The target is UvsY from Emdodecavirus, possibly a single domain of it: MATIEELHSEWGVDGQIDMTNISRESANIPFLHNKYFTKMSNEHLKLKKYRADYKKLIRLKEDYFKGMLDPEELKELGWKPCALKVRPTEINKYVETDDDVINMSLKIGYQESIVEFLESIVKQINNRGFQLKTIVDFEKFKHGVN

The starting binder is an antibody Fv, with heavy-chain and light-chain variable domains: VH: EVQLVESGGGLVQPGGSLRLSCAASGFTDNPYTLHWVRQAPGKGLEWVGWILMLTGKADYADSVKGRFTISADTSKNTAYLQMNSLRAEDTAVYYCARRYHALRYWGQGTLVTVSS VL: DIQMTQSPSSLSASVGDRVTITCRASQDVKNWLAWYQQKPGKAPKLLIYSADKLQSGVPSRFSGSGSGTDFTLTISSLQPEDFATYYCQQNDEDPLTFGQGTKVEIK

Backbone model:
């Protein structure tokens, strides 16, 4: 699994344009697109999985604070019985401040940042053809070709 | 059908590191814990630790605490045992198991040998 | 930590014998006790959970009893496939702990 730092470094290399070989850079656009679109799709699936896991965790924590999990369920989850008497109007407060819920929320936020960065890269790749055309047009101008 | 498959075992020198994997398949959508249990050659079973797959929360036996780390990738339904600062007494077959009332589902194990 | 002590450490028996293995916990574990069978080169197999509940697919000649600190696994009529090592295990508190094992051998 790539960190955000690793993705930044990888794009820092792949995003460069070799000004001495524009035709090769143009021919390489489909390979760049496939590479980063695949990465984006995979990370987006992970994000969907984490969001689904978050919903399951919220429901389980609600049931936990309501006292609705039996001893077998608690043992399977590795949770100790809830010692608190939580009023129905307080359930959301305890769930929102639960360490497991907070940590999952932070994990989702990090994964969202990964997906957003990859989406930005794919947008750059979608525009790369126009950037290369601009370079070619400038080279034609410099050498008197219209 | 429930399956657990361990991998990543091998020979390593004392002080070295190794990462084991436990790939799980066929489980329900319900949250569950995975446990690591080891067995030294000719010896009994020793619990190593567990992880709640959903949240990544883990706990460890005192004999490995600080040296071993259990983690999970829920997108792959896979748990990992990162073993650092390995010692000769860590030589064992390492099993992963899922608790359902007791340790009901077991993998076939992967051998870790720590020797110079 | 809860220590689990099995007795005997090994035994020899003939096909058809009644075999009894005991397990003692160093503190009350209620009914959170399991029994496992292990054959050489294989992973353990769950036989009994919650002290006296037979796992699905396990022959009815296996039974468990006890609560608190003293537990028993009984094989009513030993079969050739029952020659193995048997472990008890408490799952009431972390760390989960196993007995030292009981090897059942052919006489």
């Amino acid at each position: 699994m790539a960190t955000i730092e690793e993705l930044h470094s990888e794009w820092g290399v792949d995003g460069q344009i070799d000004m001495t070989n524009i035709s090769r850079e143009s021919a390489n656009i489909p390979f760049l697109h496939n590479k980063y679109f695949t990465k984006m799709s995979n990370e987006h699936l992970k994000l969907k999985k984490y969001r689904a896991d978050y919903k399951k965790l919220i429901r389980l924590k609600e049931d936990y604070f309501k006292g609705m999990l039996d001893p077998e369920e608690l043992k399977e989850l590795g949770w100790k019985p809830c010692a608190l008497k939580v009023r129905p109007t307080e359930i959301n407060k305890y769930v929102e401040t639960d360490d497991d819920v907070i940590n999952m929320s932070l994990k989702i936020g990090y994964q969202e940042s990964i997906v957003e960065f990859l989406e930005s890269i794919v947008k750059q790749i979608n525009n790369r053809g126009f950037q290369l055309k601009t370079i070619v047009d400038f080279e034609k101008f410099k050498h008197g070709v219209n | 059908e429930v399956q657990l498959v361990e991998s990543g075992g091998g020979l390593v020198q004392p002080g070295g590191s190794l990462r084991l994997s436990c790939a799980a398949s066929g489980f329900t959508d319900n949250p569950y814990t995975l446990h690591w249990v080891r067995q030294a050659p000719g010896k009994g079973l020793e619990w190593v630790g567990w992880i709640l797959m959903l949240t990544g929360k883990a706990d460890y036996a005192d004999s490995v605490k600080g040296r071993f780390t259990i983690s999970a990738d829920t997108s792959k339904n896979t748990a990992y045992l990162q073993m650092n600062s390995l010692r000769a007494e860590d030589t064992a077959v390492y099993y992963c198991a899922r608790r359902y009332h007791a340790l009901r589902y077991w993998g076939q194990g992967t051998l870790v040998t720590v020797s110079s | 930590d809860i220590q689990m002590t099995q007795s005997p450490s090994s035994l020899s028996a003939s096909v058809g014998d009644r075999v009894t293995i005991t397990c003692r916990a160093s503190q009350d574990v209620k009914n959170w006790l399991a029994w496992y069978q292990q054959k050489p080169g294989k992973a353990p197999k769950l036989l009994i959970y919650s002290a006296d509940k037979l796992q699905s697919g396990v022959p009815s000649r296996f039974s468990g009893s006890g609560s608190g600190t003293d537990f028993t696994l009984t094989i009513s009529s030993l079969q050739p496939e029952d020659f193995a090592t048997y472990y008890c295990q408490q799952n009431d508190e972390d760390p989960l702990t196993f007995g030292q094992g009981t090897k059942v051998e052919i006489k």

Residues are numbered sequentially along each chain, not by an antibody convention. All structures and binding effects here are computed, not measured, and may be mistaken.

The site is mostly helical. Target Leu57, Leu60 and Leu77, with the loop residues Gly78 and Trp79, offer a largely nonpolar surface to heavy-chain CDR-H1 and CDR-H2. Around it lie charged target residues: Asp53, Lys56 and Asp100 near those same loops, and Glu72, Lys75 and Glu76 facing CDR-H3, with the light chain also reaching Lys75.

## Trial 1: CDR-H3

Heavy-chain Tyr100 rests against target Glu76. Consider Tyr100 to Gln, which is predicted to improve binding.

Gln100 only grazes Glu76, but heavy-chain His101 gains a backbone hydrogen bond to that glutamate, and heavy-chain Lys57 packs against target Asp100. Heavy-chain Arg99 also no longer holds its positive charge close to target Lys75. Removing the bulky ring probably lets the loop settle more comfortably. Gln100 is carried forward.

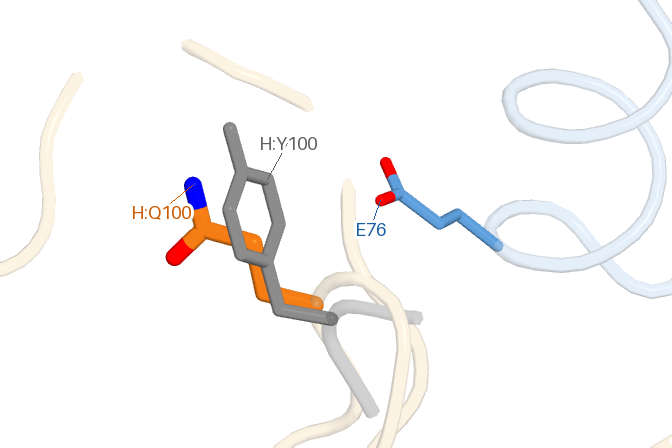
Heavy-chain Tyr100 to Gln beside target Glu76, with the old side chain gray, the new one orange and target residues blue. Throughout, dashed lines are the polar contacts of just the one model drawn; only those that persist from model to model count as bonds in the text.

## Trial 2: CDR-H1, CDR-H2 and CDR-L2

Heavy-chain Pro31, which lies on target Leu60, becomes Lys. Heavy-chain Lys57, salt-bridged to target Asp100, becomes Arg, and light-chain Asp52, with no lasting contact, becomes Ser. The result is a binder likely tighter than the best design so far.

Lys31 still lies on Leu60, Arg57 keeps the salt bridge, and Ser52 stays clear of the target. Heavy-chain Asn30 gains a hydrogen bond to target Asp53, while heavy-chain Ser75 leaves target Lys46. Losing the proline may free CDR-H1 to make that bond, but no replacement can be credited alone. All three are kept.

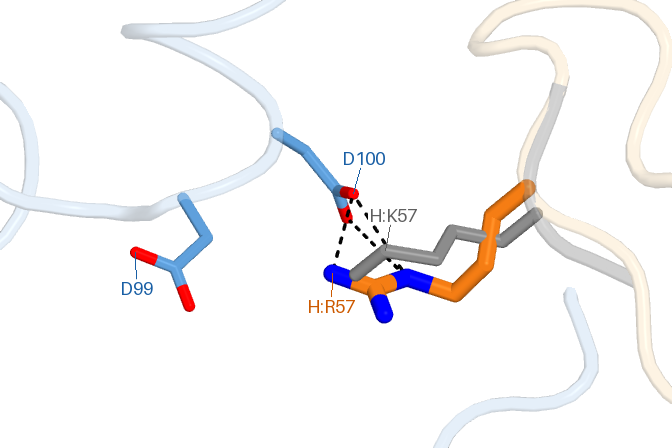
Heavy-chain Lys57 to Arg near target Asp99 and Asp100.

## Trial 3: CDR-H3 and CDR-L3

The replacements are heavy-chain Arg99 to Pro, heavy-chain His101 to Arg and light-chain Asn91 to Glu. Arg99 packs against target Lys75, Asn91 brushes it, and His101 hydrogen-bonds to target Glu72 and Glu76. Predicted affinity falls sharply.

The variant has no reliable docked position, so its contacts cannot be read. Proline may distort CDR-H3, or arginine may not fit where histidine did. The replacements are dropped.

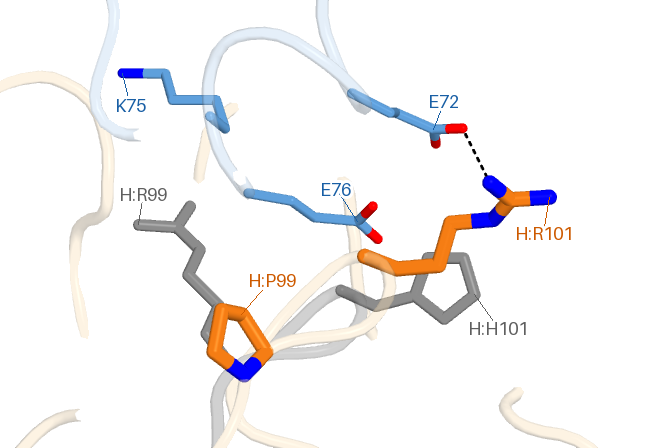
Heavy-chain His101 to Arg and Arg99 to Pro, with target Glu72, Lys75 and Glu76.

## Trial 4: Positions 30, 54 and 99

In the heavy chain, Asn30 becomes Phe, Leu54 becomes Phe and Arg99 becomes Lys. Asn30 hydrogen-bonds to target Asp53, Leu54 nestles among target Asp53, Lys56 and Leu57, and Arg99 meets target Lys75. The complex is likely much looser than with the best design so far.

Phe30 leans on Lys56, Phe54 retains only Leu57, and Lys99 skims Lys75 and Glu76. Heavy-chain Lys31 reaches target Leu77, but heavy-chain Thr33 loses both its packing there and its hydrogen bonds to the Glu76 backbone. Together the changes seem to unseat CDR-H1, and none is kept.

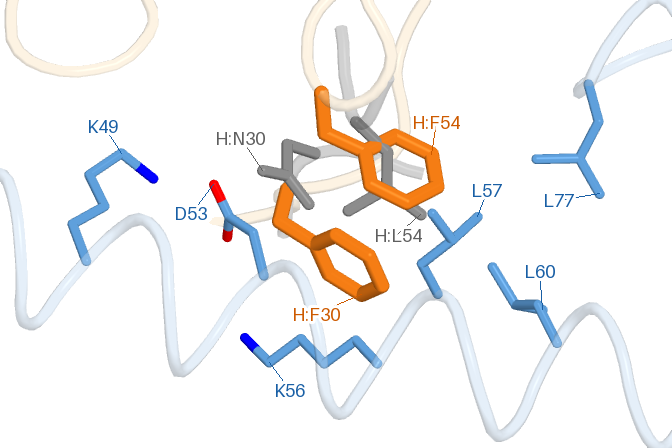
Heavy-chain Leu54 to Phe and Asn30 to Phe among target Asp53, Lys56, Leu57 and Leu60.

## Trial 5: Positions 31, 50 and 52

Heavy-chain Lys31 lies on target Leu60, heavy-chain Trp50 covers target Gly78, and heavy-chain Leu52 touches target Leu77 and Trp79. Consider Lys31 to Arg, Trp50 to Glu and Leu52 to Ile, which together are predicted to weaken binding greatly.

Arg31 keeps Leu60, Glu50 finds no steady partner, and Ile52 trades Trp79 for Gly78. Heavy-chain Thr33 loses Leu77 and a hydrogen bond to the target Glu76 backbone, and heavy-chain Thr55 loses target Leu57. Poorer nonpolar packing is a plausible cause, and the set is discarded.

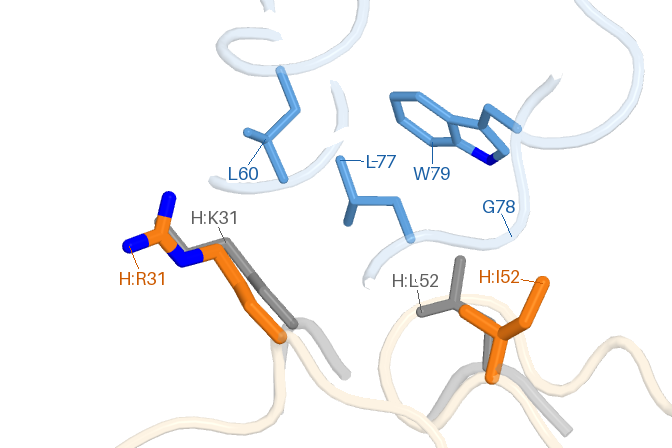
Heavy-chain Leu52 to Ile and Lys31 to Arg, with target Leu60, Leu77, Gly78 and Trp79.

## Trial 6: Position 54

Heavy-chain Leu54, set against target Asp53, Lys56 and Leu57, becomes Glu. This gives a binder likely far looser than the best design so far.

No dependable pose emerges. A carboxylate here would be partly buried against Leu57 and close to the negative Asp53, costs that Lys56 apparently cannot offset. Leu54 stays.

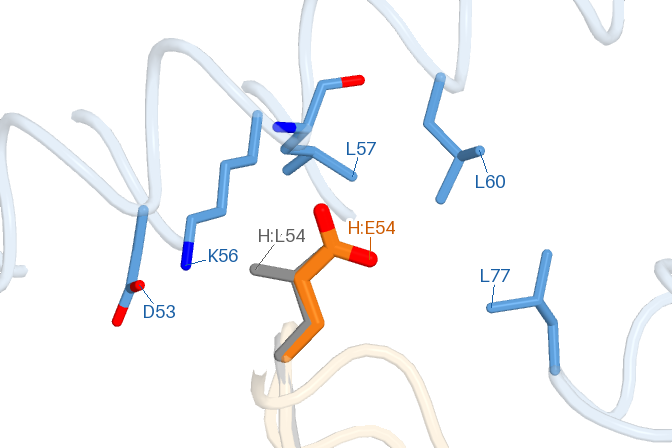
Heavy-chain Leu54 to Glu, overlaid on the earlier pose near target Asp53, Lys56 and Leu57.

## Trial 7: Position 52

Heavy-chain Leu52 to Ile now comes alone, at the contact with target Leu77 and Trp79. Computed affinity drops steeply.

Ile52 again touches Leu77 and Gly78 but misses Trp79. Heavy-chain Thr33 again loses a hydrogen bond to the target Glu76 backbone, and heavy-chain Thr55 lets go of target Leu57. Isoleucine is as hydrophobic as leucine but branches nearer the backbone, so shape appears decisive. This replacement alone could account for the outcome of trial 5, and Leu52 stays.

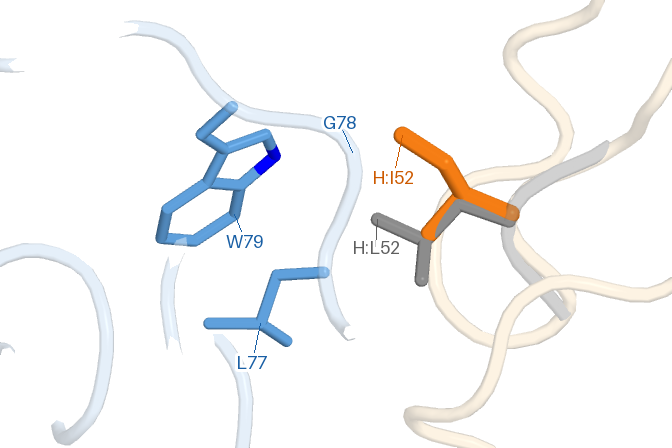
Heavy-chain Leu52 to Ile beside target Leu77, Gly78 and Trp79.

## Trial 8: Position 30

Heavy-chain Asn30, hydrogen-bonded to target Asp53, becomes Arg. The complex is likely looser than with the best design so far.

Arg30 forms a salt bridge with Asp53, so the contacts do not explain the loss. Perhaps ordering a long, charged side chain near target Lys49 and Lys56 costs more than the bridge returns. Asn30 is retained.

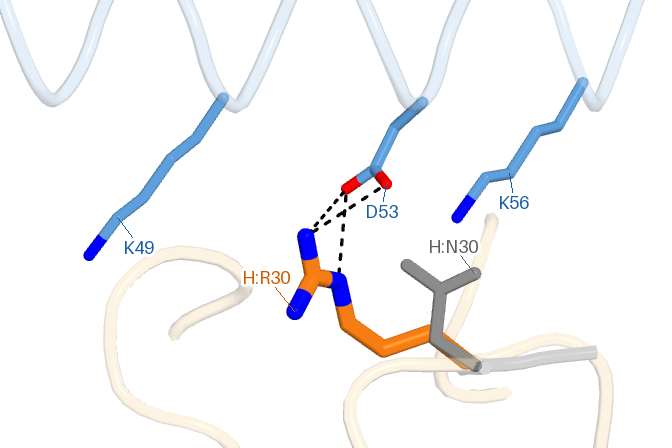
Heavy-chain Asn30 to Arg near target Lys49, Asp53 and Lys56.

## Trial 9: Positions 30, 31 and 54

Heavy-chain Asn30 bonds to target Asp53, heavy-chain Lys31 lies on target Leu60, and heavy-chain Leu54 meets target Asp53, Lys56 and Leu57. Consider Asn30 to Leu, Lys31 to His and Leu54 to Phe, which are expected to worsen binding.

Leu30 merely brushes target Lys49. His31 adds target Leu77, and Phe54 exchanges Lys56 for Leu60. The added nonpolar contact may not repay the lost hydrogen bond, though the effects cannot be separated. None is carried forward.

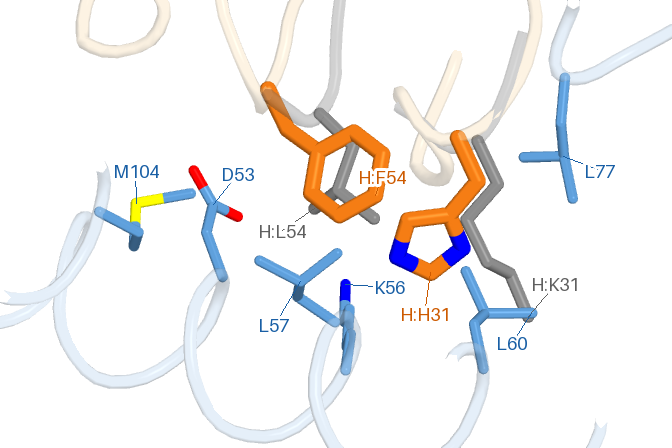
Heavy-chain Leu54 to Phe and Lys31 to His among target Asp53, Leu57, Leu60 and Leu77.

## Trial 10: Position 32

Heavy-chain Tyr32, which only grazes target Glu76, becomes Leu. The outcome is a binder likely on par with the best design so far.

Leu32 packs against Glu76, and heavy-chain Arg57 and Ser75 gain packing on target Asp100 and Lys46, respectively. However, heavy-chain Thr55 loses target Leu57, and heavy-chain His101 loses its backbone hydrogen bond to target Glu72. These shifts seem to cancel, and Tyr32 stays.

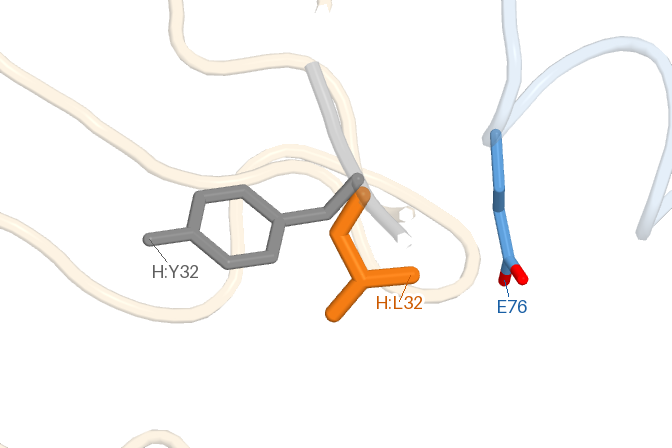
Heavy-chain Tyr32 to Leu beside target Glu76.

## Trial 11: Positions 31, 52 and 57

The heavy-chain replacements are Lys31 to Ser, Leu52 to Pro and Arg57 to Val. The old residues respectively touch target Leu60, pack against target Leu77 and Trp79, and pair with target Asp100. Modelled affinity is much reduced.

The binder docks differently, with Ser31 on target Pro81, Pro52 on target Gly67 and Val57 on target Lys85. Losing nonpolar packing and a salt bridge together probably leaves too little to hold the original pose. The set is dropped.

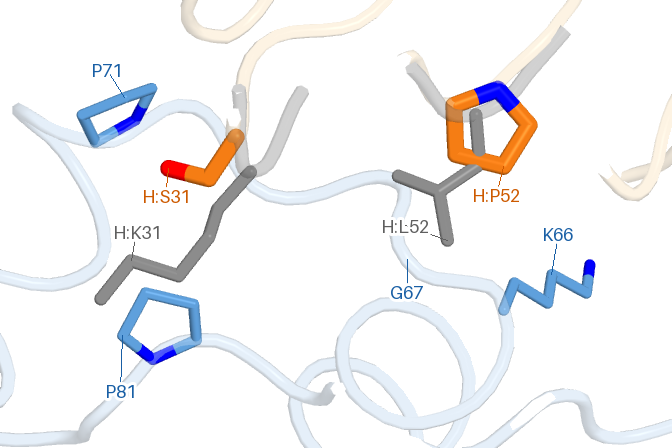
Heavy-chain Lys31 to Ser and Leu52 to Pro near target Gly67 and Pro81, with the old binder overlaid on the new pose.

## Trial 12: Position 32

Heavy-chain Tyr32, in glancing contact with target Glu76, becomes Phe. The complex is likely no different in strength from that of the best design so far.

Phe32 touches Glu76 just as lightly. The hydroxyl appears dispensable and, given the leucine result, so does the ring. Tyr32 remains.

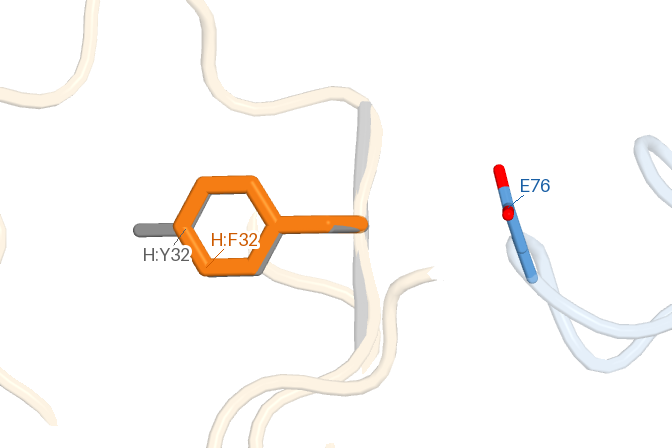
Heavy-chain Tyr32 to Phe next to target Glu76.

## Trial 13: CDR-H1, CDR-H2 and CDR-L3

Heavy-chain Asn30 bonds to target Asp53, heavy-chain Thr55 packs against target Leu57 and Asp100, and light-chain Asn91 skims target Lys75. Consider Asn30 to His, Thr55 to Asn and Asn91 to Arg, which are predicted to weaken binding severely.

The complex cannot be modelled with confidence. Asparagine lacks threonine's methyl group for packing, and Arg91 would put a positive charge near Lys75, but either explanation is conjecture. None is kept.

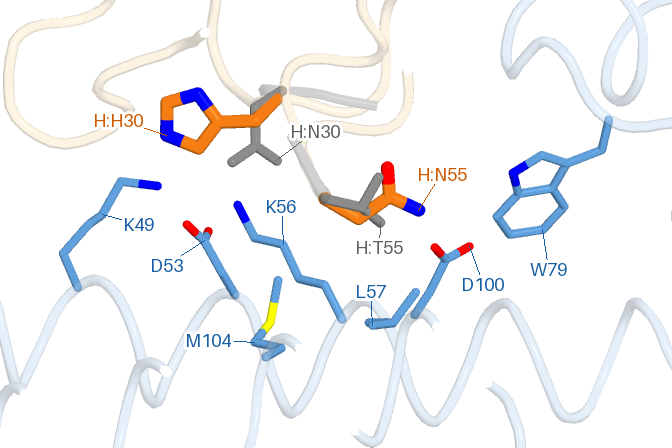
Heavy-chain Thr55 to Asn and Asn30 to His, overlaid on the earlier pose near target Asp53, Leu57 and Asp100.

## Trial 14: Position 101

Heavy-chain His101 becomes Gly. The histidine packs against and hydrogen-bonds to target Glu72, with backbone hydrogen bonds to Glu72 and Glu76 as well. The result is a binder likely much looser than the best design so far.

Gly101 makes no lasting contact, and the pose shifts. Even the backbone bonds disappear, suggesting that the histidine side chain holds the loop in place against these glutamates. His101 stays.

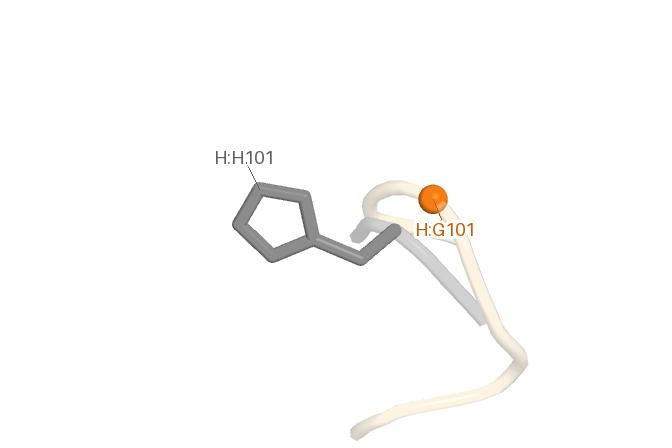
Heavy-chain His101 to Gly, with the old binder overlaid on the new pose and no target residue near enough to draw.

## Trial 15: Positions 30, 54 and 99

In the heavy chain, Asn30 becomes Lys, Leu54 becomes Glu and Arg99 becomes Asp. The old residues respectively bond to target Asp53, sit among target Asp53, Lys56 and Leu57, and pack against target Lys75. Predicted affinity worsens greatly.

Each new charge has an opposite one nearby on the target, yet no credible pose forms. Glu54 did the same alone, so little can be learned about the other two. All are discarded.

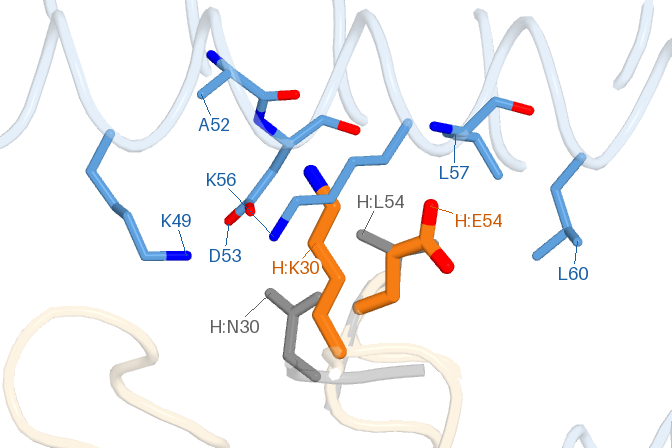
Heavy-chain Leu54 to Glu and Asn30 to Lys, overlaid on the earlier pose near target Lys49, Asp53, Lys56 and Leu57.

## Trial 16: Position 100

Heavy-chain Gln100, which brushes target Glu76, becomes Glu. The complex is likely about as tight as with the best design so far.

Glu100 stays at the fringe of Glu76, where water presumably screens the like charges. This fits the idea that trial 1 helped by removing the ring, with no special role for the amide. Gln100 remains.

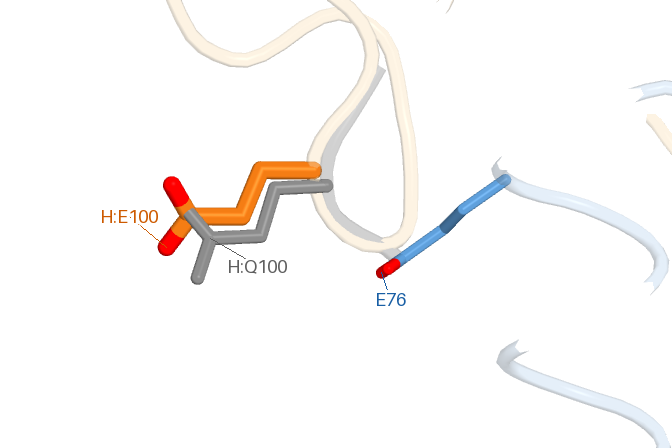
Heavy-chain Gln100 to Glu beside target Glu76.

## Trial 17: CDR-H1, CDR-H2 and CDR-L3

Heavy-chain Lys31 lies on target Leu60, and heavy-chain Leu54 on target Asp53, Lys56 and Leu57. Light-chain Asp92 holds target Lys75 by a salt bridge and a backbone hydrogen bond. Consider Lys31 to Val, Leu54 to Gly and Asp92 to Tyr, which are expected to worsen binding substantially.

The pose shifts. Val31 touches Lys56 and Leu60, Gly54 gives up its packing for a backbone hydrogen bond to target Lys107, and Tyr92 keeps only the backbone bond. Heavy-chain Asn30 loses Asp53, and heavy-chain His101 loses its backbone bond to target Glu72. The missing leucine and salt bridge may both contribute, and the set is dropped.

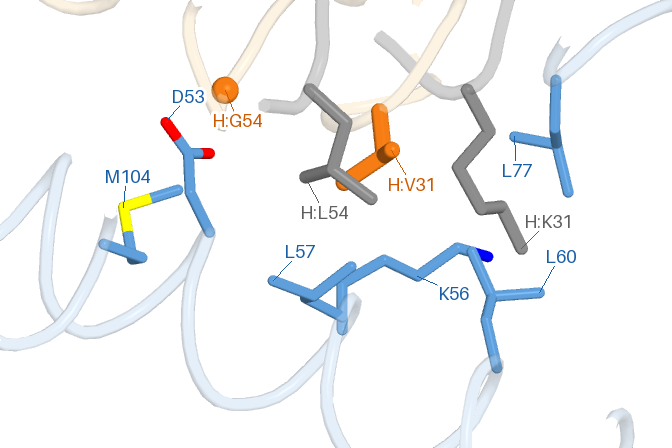
Heavy-chain Leu54 to Gly and Lys31 to Val among target Asp53, Lys56, Leu57 and Leu60.

## The overall best design

The best design is the one from trial 2: VH: EVQLVESGGGLVQPGGSLRLSCAASGFTDNKYTLHWVRQAPGKGLEWVGWILMLTGRADYADSVKGRFTISADTSKNTAYLQMNSLRAEDTAVYYCARRQHALRYWGQGTLVTVSS VL: DIQMTQSPSSLSASVGDRVTITCRASQDVKNWLAWYQQKPGKAPKLLIYSASKLQSGVPSRFSGSGSGTDFTLTISSLQPEDFATYYCQQNDEDPLTFGQGTKVEIK

It carries heavy-chain Pro31 to Lys, Lys57 to Arg and Tyr100 to Gln, plus light-chain Asp52 to Ser. It is predicted to bind far better than the start, with moderate confidence in the modelled interface.

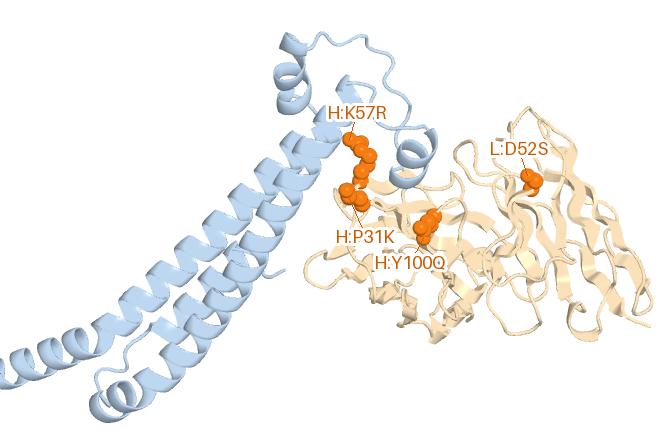
The whole final complex, with the target pale blue, the binder pale orange and side chains that differ from the start as orange spheres.

## What this target wants

The predictions favor closely fitted nonpolar side chains in the middle of the site: leucine at heavy-chain 52 against target Leu77 and Trp79, and leucine at heavy-chain 54 against target Leu57. Heavy-chain Lys31, Trp50 and Thr55 extend this packing, though none was changed alone.

Around that core, they favor precise polar contacts, notably heavy-chain His101 on target Glu72 and Glu76, and compact heavy-chain Asn30 on target Asp53. The best model also has heavy-chain Thr33 bonded to the Glu76 backbone, heavy-chain Arg57 paired with target Asp100, and light-chain Trp32 and Asp92 joining heavy-chain Arg99 around target Lys75. Heavy-chain 32 tolerates Tyr, Phe or Leu, while heavy-chain 100 does better with Gln or Glu than with Tyr.

In the heavy chain, the predictions argue against isoleucine at 52, a negative charge at 54, arginine at 30 and removing the side chain at 101. A nearby opposite charge on the target is not reason enough to give up a residue that already fits.